Client: The site has a glutamate tucked among aromatic rings. It belongs to a (S)-ureidoglycine aminohydrolase cupin domain-containing protein from Mycobacteriales, and my binder is a nanobody, numbered sequentially along its chain.

Target: MTHIPAPAEMEPTPIVGATILSGEPKAAGSILYSTPDGRGTVGLFSCTPGKFRFTLEAEEFTHLLAGHIVIETDAGETIDATAGDTYILPAGQSMLIDIRETITDVYLSWSDA

Starting nanobody: EVQLVESGGGLVQTGGSLRLSCTASGSLLIFSVMGWYRQVPGTQYELVAGITRRGKTNYEDSVKGRFTISRDNAKNTLYLQMNSLKPEDTGMYYCAGSVRWMVADSWGQGTQVTVSS

A model of the two together, with the target as the first chain:
């Protein structure tokens, strides 16, 4: 059994390796739980406005606590989400992330063997 | 928090080889992507080589065919084999791991690589 209390702070995490297309997004996060094998992770994340692209390497469940984000995949699918929305992102696709208002979310990522 | 420590840097002549190591304090499998980055002072960090959890690799064009990224999950260690080194490969080399979205959740202190002509 694991109780995950509301965190006091998240740690700044520099964005490296993503292609930043506009803005100066500033990310922060807190890893709340990882499975012993490291294949499942639950975390909190925030990021200020900006637009960037990267390839998602694990499937990801996200519940948005605050902000506004638009996500477009190379396959042409689009998510336009605000606080209260929940979505699942598939692994293996390049994603265009457009953060329009500072987001805060809780996420679960997982990878198969 | 997983800590990363780099080693294996040094001074080497043009055409030489070095093997960089990055040892983690915990499982590498927490990271969806790991990579080696380099910086010449006063410049931005440059991705040299990356490896995903699934084993897919990518390399900067200038190092393709000369550098090889690999990992040993049992030893929690990431490697960079650097062959046919050139003076332009000189820089501080960092190991980084990303849990989510190419954000460097763990970042080492760096190891200096200097290639003399």
């Amino acid at each position: 059994m694991t109780h995950i209390p509301a965190p006091a702070e998240m740690e700044p995490t520099p964005i490296v390796g993503a292609t930043i297309l506009s803005g100066e997004p500033k990310a922060a996060g807190s890893i709340l739980y990882s499975t012993p094998d490291g294949r499942g992770t639950v975390g909190l994340f925030s990021c200020t406005p900006g637009k960037f692209r990267f390839t998602l390497e694990a499937e990801e469940f996200t519940h948005l606590l605050a902000g506004h984000i638009v996500i477009e995949t190379d396959a042409g699918e689009t998510i336009d989400a605000t606080a209260g929305d929940t979505y699942i992102l598939p692994a293996g696709q390049s994603m265009l992330i457009d953060i329009r208002e500072t987001i805060t979310d809780v996420y679960l990522s997982w990878s198969d063997a | 928090e997983v800590q990363l420590v780099e080693s294996g840097g040094g001074l080497v002549q043009t055409g030489g080889s070095l093997r960089l190591s990055c040892t983690a304090s915990g499982s590498l499998l927490i990271f969806s992507v790991m990579g080696w980055y380099r910086q010449v002072p006063g410049t931005q960090y440059e991705l040299v080589a990356g490896i995903t959890r699934r084993g897919k690799t990518n390399y900067e064009d200038s190092v393709k065919g000369r550098f090889t990224i690999s990992r040993d999950n049992a030893k929690n260690t990431l490697y960079l084999q650097m062959n046919s080194l050139k003076p332009e490969d000189t820089g501080m080399y960092y190991c980084a791991g990303s849990v989510r979205w190419m954000v460097a959740d763990s970042w080492g202190q760096g190891t200096q690589v200097t290639v003399s002509s």

Consultant: That is the target's Glu60, near Phe45, Phe52 and Phe54, and it faces the nanobody's CDR3. All structures and binding effects here are computed, not measured, and come from how a prediction model scores the interface.

Client: Take Trp101→Gly in CDR3. The tryptophan lies against those three target rings and hydrogen-bonds to Glu60.

Consultant: This mutant is superior by the score and becomes the running best. Glycine makes little contact, but the binder's Met102 now reaches all three rings. Removing the bulk probably lets the loop settle differently.

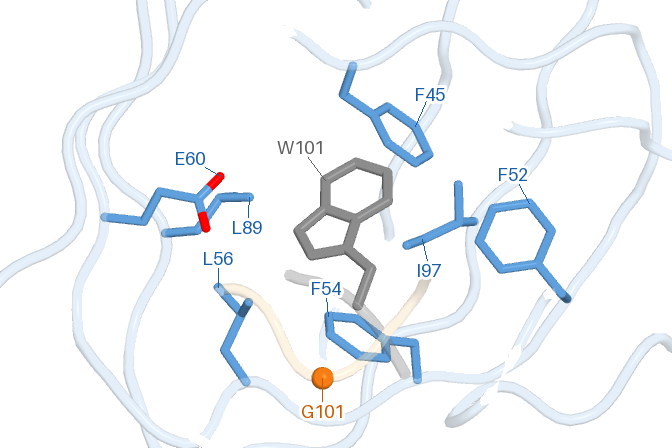
Trp101→Gly beside target Phe45, Phe52, Phe54 and Glu60, with the old side chain gray, the new one orange and target residues blue. Each close-up shows one of several predicted models, with close polar atoms joined by dashes; some don't hold up in repeat predictions, and the text doesn't count them.

Client: What about Arg53→Thr in CDR2, where arginine hydrogen-bonds to target Ser111 and touches Ala113?

Consultant: The score is about level, so the running best stays. Threonine has no lasting contact, which suggests the arginine's contacts add little.

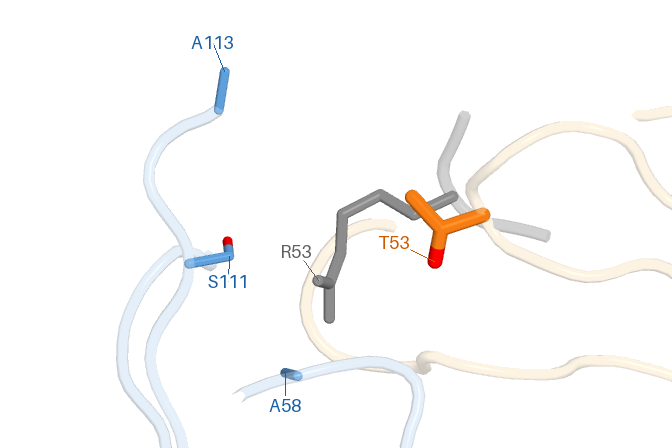
Arg53→Thr near target Ser111 and Ala113.

Client: CDR3's Asp105 rests on target Ile31. How does Asp105→Asn fare?

Consultant: It is inferior by the score and is dropped. Asparagine keeps that contact. Two CDR3 backbone hydrogen bonds disappear, but they also do with Arg53→Thr, so the contacts leave the decline unexplained.

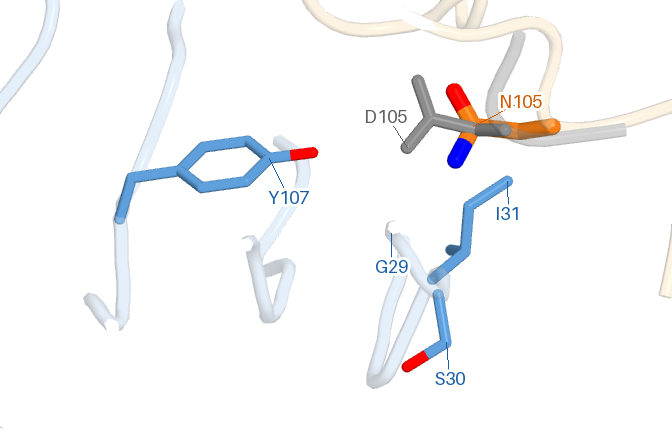
Asp105→Asn near target Ile31 and Tyr107.

Client: And Phe31→Val in CDR1? The ring only grazes the target's Ile31.

Consultant: By the score it is far inferior, with no reliable placement of the nanobody. So little contact cannot account for that; the ring may support the binder's own loops.

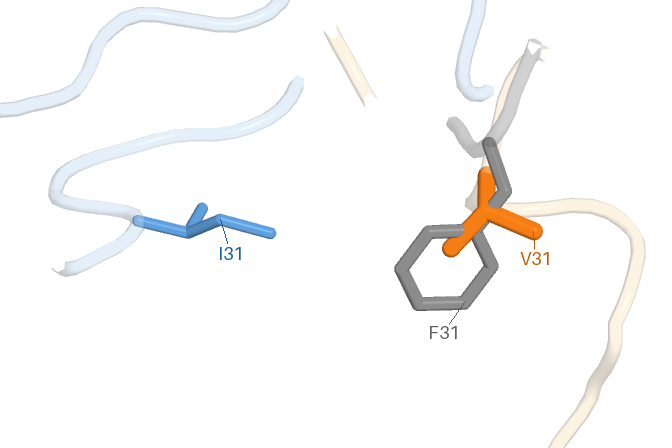
Binder Phe31→Val beside target Ile31.

Client: CDR3's Met102 meets the target's three phenylalanines and pairs its backbone with Val16 and Gly17. What does Met102→Phe do?

Consultant: It gives a new running best, superior by the score. Phenylalanine keeps those contacts and adds target Leu56. A rigid ring probably fills this aromatic pocket better than a flexible chain.

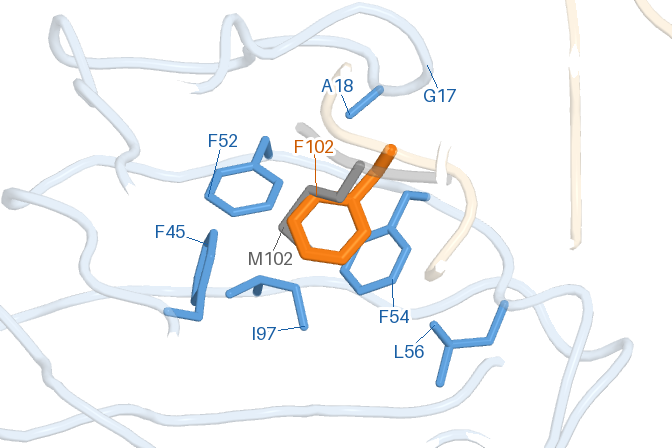
Met102→Phe among target Phe45, Phe52, Phe54 and Leu56.

Client: Consider Ile30→Asn with Val33→Thr in CDR1. The old residues touch target Gly38 and Glu57, respectively.

Consultant: The pair is inferior by the score and is set aside. Asn30 hydrogen-bonds to target Ser34 and Gly38, while Thr33 hardly reaches Glu57. The new bonds may not repay the lost nonpolar packing, though neither mutation can be singled out.

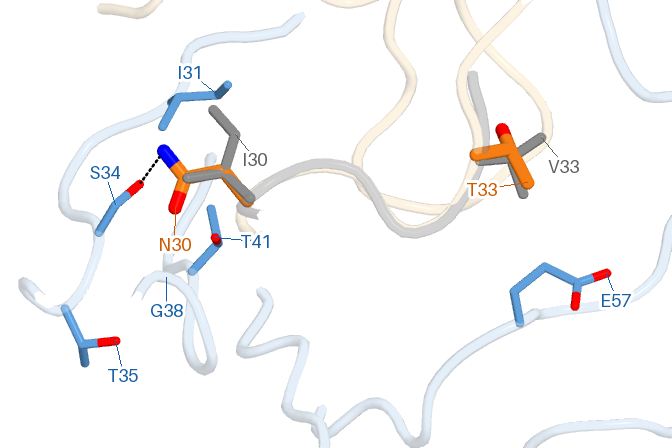
Ile30→Asn and Val33→Thr near target Ser34, Gly38 and Glu57.

Client: What of Val33→Asn with Val99→Gln? Val33 leans on target Glu57, and CDR3's Val99 on Ile31 and Thr41.

Consultant: That mutant is far inferior by the score, and no dependable complex emerges. Both mutations put amides where compact nonpolar groups pack, so either could be responsible.

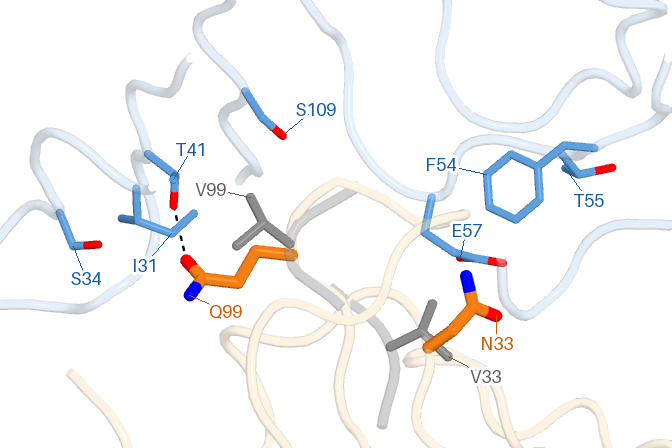
Val33→Asn and Val99→Gln near target Ile31, Thr41 and Glu57.

Client: Now Thr52→Arg with Phe102→Asn. CDR2's threonine touches target Glu57, and the phenylalanine occupies the aromatic pocket.

Consultant: Together they are inferior by the score. Arg52 forms a salt bridge with Glu57. Asn102 retains the backbone bonds, but among the pocket's side chains it reaches only Phe54. Lost packing plausibly outweighs the bridge, although the effects are not separated.

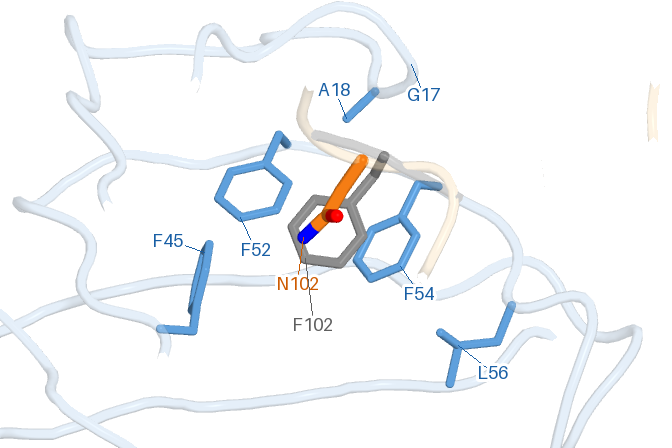
Phe102→Asn near target Phe45, Phe52, Phe54 and Leu56.

Client: How about Val99→Gln with Val103→Trp? Val99 sits on target Ile31 and Thr41, and Val103 on Thr13, Pro14, Ile15 and Phe45.

Consultant: By the score, this is inferior to the running best. Gln99 loses Thr41, Trp103 lies along target Ala27 to Ser30 and against Tyr107, and the nanobody shifts. The large ring may force that move, but the glutamine could contribute.

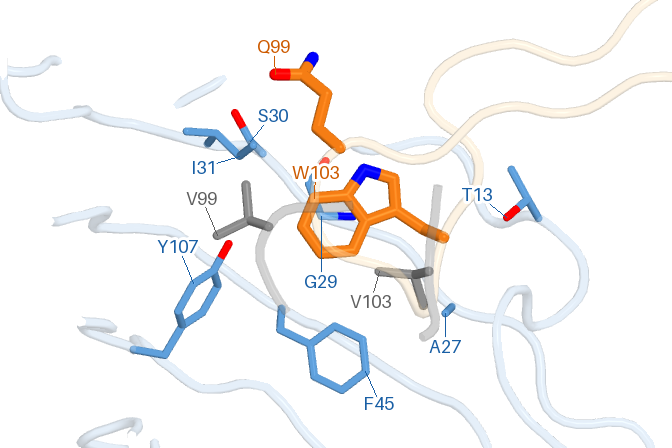
Val99→Gln and Val103→Trp near target Thr13, Ala27, Ile31 and Phe45.

Client: And Val99→Asn alone, at that contact with target Ile31 and Thr41?

Consultant: It is far inferior by the score. Asparagine hydrogen-bonds to Thr41 but leaves Ile31, and the binder's Phe102 loses target Leu56 and its bond to Gly17. A polar group here seems to unsettle the loop.

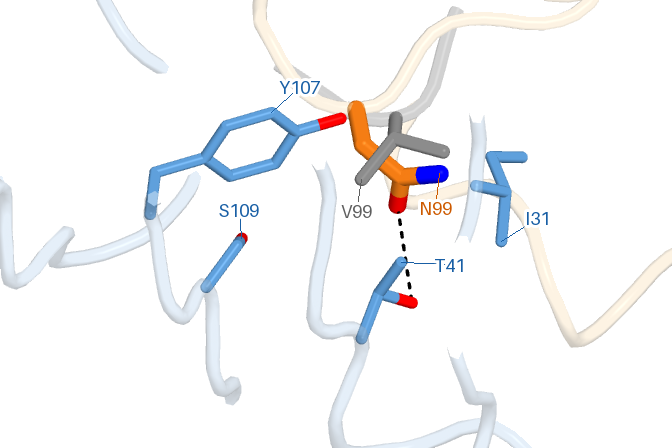
Val99→Asn near target Ile31 and Thr41.

Client: Take Phe102→Arg with Asp105→Glu, replacing the ring in the pocket and the aspartate on target Ile31.

Consultant: The result is far inferior by the score, with no trustworthy binding position. Burying a charge among phenylalanines is probably costly, but the glutamate's share is unknown.

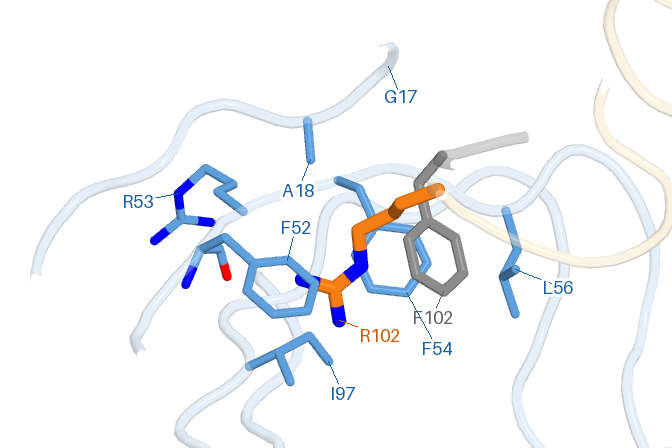
Phe102→Arg, laid onto the earlier design's pose, near target Phe52, Phe54 and Leu56.

Client: Does Val99→Ile change things where valine meets target Ile31 and Thr41?

Consultant: Yes, it is inferior by the score. Isoleucine holds both contacts, but the binder's Asp105 loses target Ile31. Even one extra carbon may crowd the spot, so size seems to matter along with polarity.

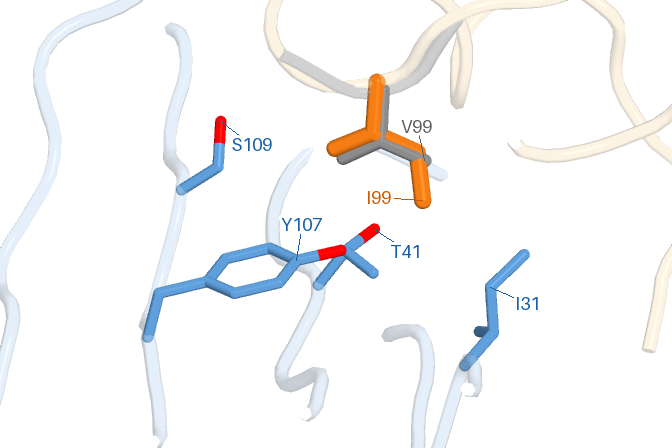
Val99→Ile near target Ile31 and Thr41.

Client: What about Ile30→His, where isoleucine rests on target Gly38?

Consultant: This mutant comes out inferior by the score. Histidine merely brushes target Ile31, Ser34, Gly38 and Thr41. As with asparagine, a more polar side chain may fit this surface less well.

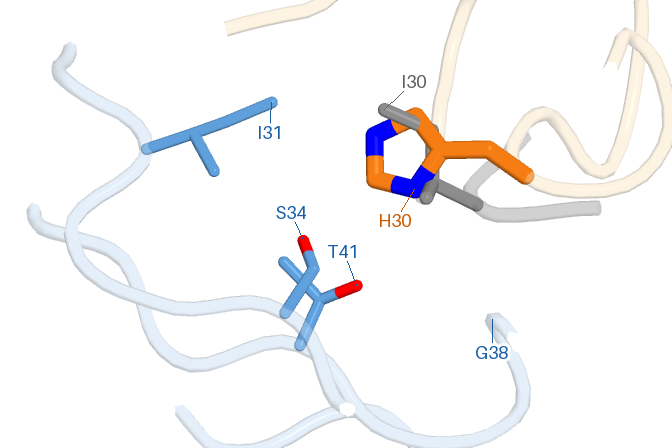
Ile30→His near target Ser34, Gly38 and Thr41.

Client: And Asp105→Phe, at the contact with target Ile31?

Consultant: It is far inferior by the score, and the complex cannot be placed with confidence. Since asparagine also falls short, both aspartate's charge and its small size may matter.

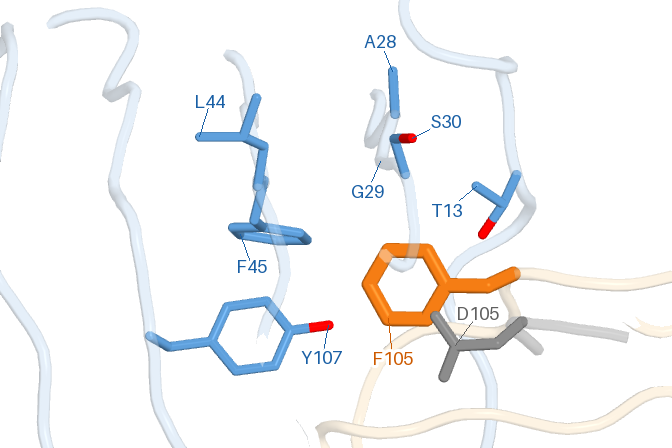
Asp105→Phe near target Gly29, Ser30 and Tyr107.

Client: CDR3's Arg100 lies against target Phe45 and Tyr107 and forms a salt bridge with Glu60. What follows from Arg100→Asp?

Consultant: A mutant far inferior by the score, with no credible docking. Aspartate would be too short for that packing and would bring a negative charge toward Glu60.

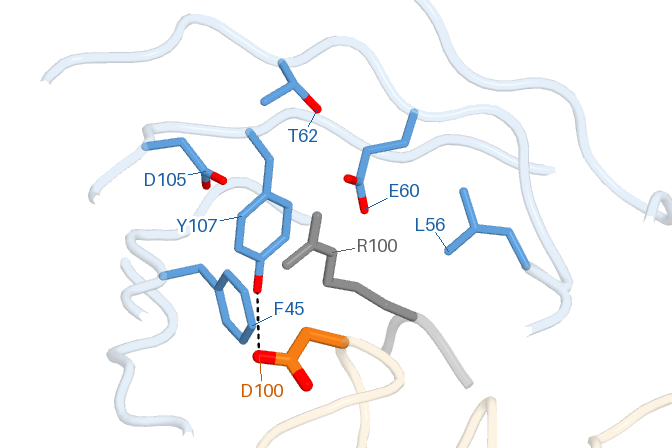
Arg100→Asp near target Phe45, Glu60 and Tyr107.

Client: Then Arg100→Ser, putting a neutral residue in place of those same contacts?

Consultant: That too is far inferior by the score and yields no reliable complex. Repulsion alone therefore cannot explain both mutants. The site appears to need arginine's reach, its positive charge or both.

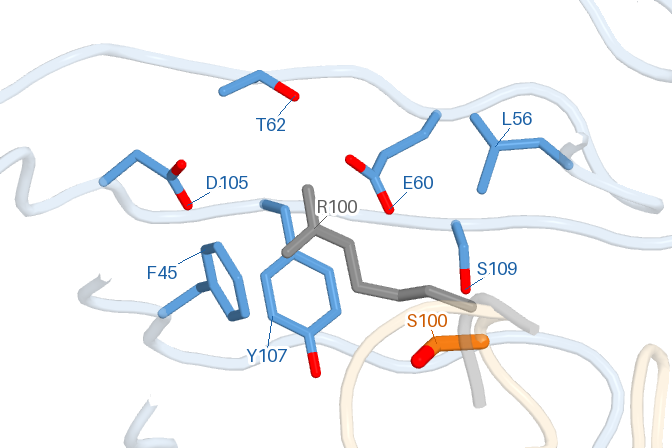
Arg100→Ser near target Phe45, Glu60 and Tyr107.

Client: Gly101 scarcely touches target Gly17. How does Gly101→Asp compare?

Consultant: The score marks it as inferior. Aspartate gains target Leu56 and a backbone bond to Glu57, but the binder's Ser32 loses Glu57 and its Val103 loses Thr13. Given the tryptophan result, the loop may sit best without a side chain here.

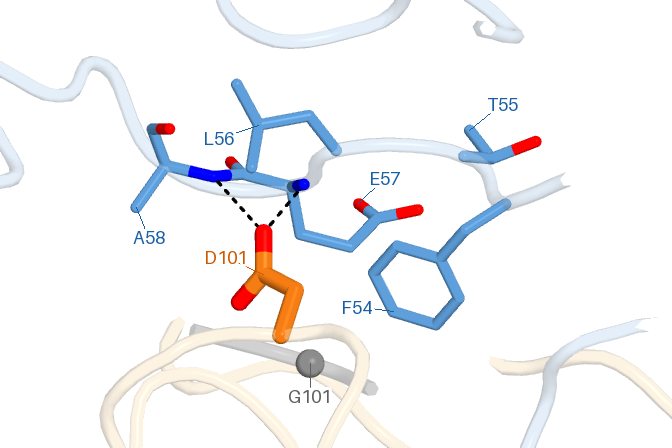
Gly101→Asp near target Leu56 and Glu57.

Client: Consider Leu29→Ile with Ser32→Arg in CDR1. Leucine skims target Asp37 and Gly38, and serine touches Glu57.

Consultant: This pair is superior by the score and becomes the running best. Ile29 settles on Asp37. Arg32 hydrogen-bonds to target Ser109, Ser111 and the Arg39 backbone, and lies along Glu57 and Ala58. Its long reach to these polar groups is a plausible reason, though neither mutation is tested alone.

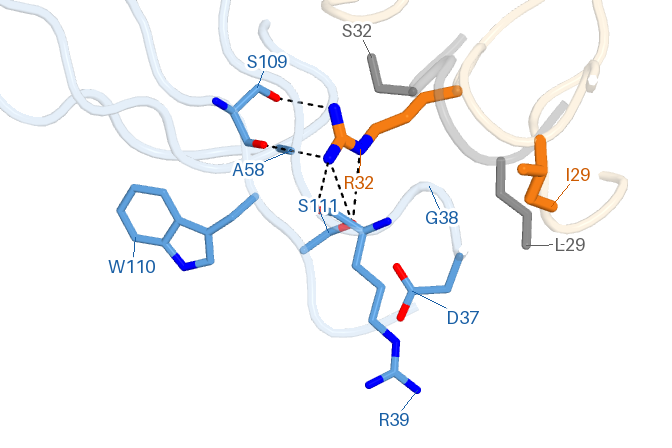
Leu29→Ile and Ser32→Arg near target Asp37, Arg39, Ser109 and Ser111.

Client: Which design is best overall, and what does this target want?

Consultant: That last mutant, carrying Leu29→Ile, Ser32→Arg, Trp101→Gly and Met102→Phe. It is far superior to the start by the score, and its interface is predicted with confidence.

Final nanobody: EVQLVESGGGLVQTGGSLRLSCTASGSLIIFRVMGWYRQVPGTQYELVAGITRRGKTNYEDSVKGRFTISRDNAKNTLYLQMNSLKPEDTGMYYCAGSVRGFVADSWGQGTQVTVSS

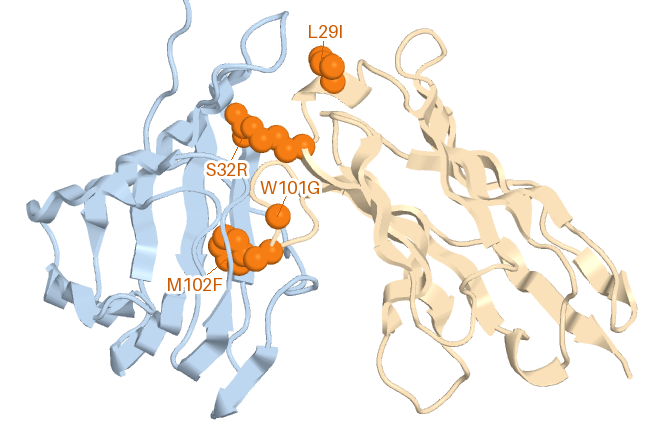
The whole final complex, with the target pale blue, the binder pale orange and side chains that differ from the start as orange spheres.

The predictions favor an interface carried by CDR3: a compact valine at 99 against target Ile31 and Thr41, arginine at 100 for Glu60, glycine at 101, and phenylalanine at 102 in the aromatic pocket. The loop's backbone pairs with target Pro14, Val16 and Gly17.

They also favor keeping the binder's Ile30, Phe31 and Asp105. Arg32 with Ile29 is favored as a pair, while Arg53 appears replaceable. Avoid polar or larger residues at 99, short ones at 100 and bulk at 101. Polar residues at 33 or 102 and bulk at 103 look unpromising too, though that evidence comes only from paired mutations.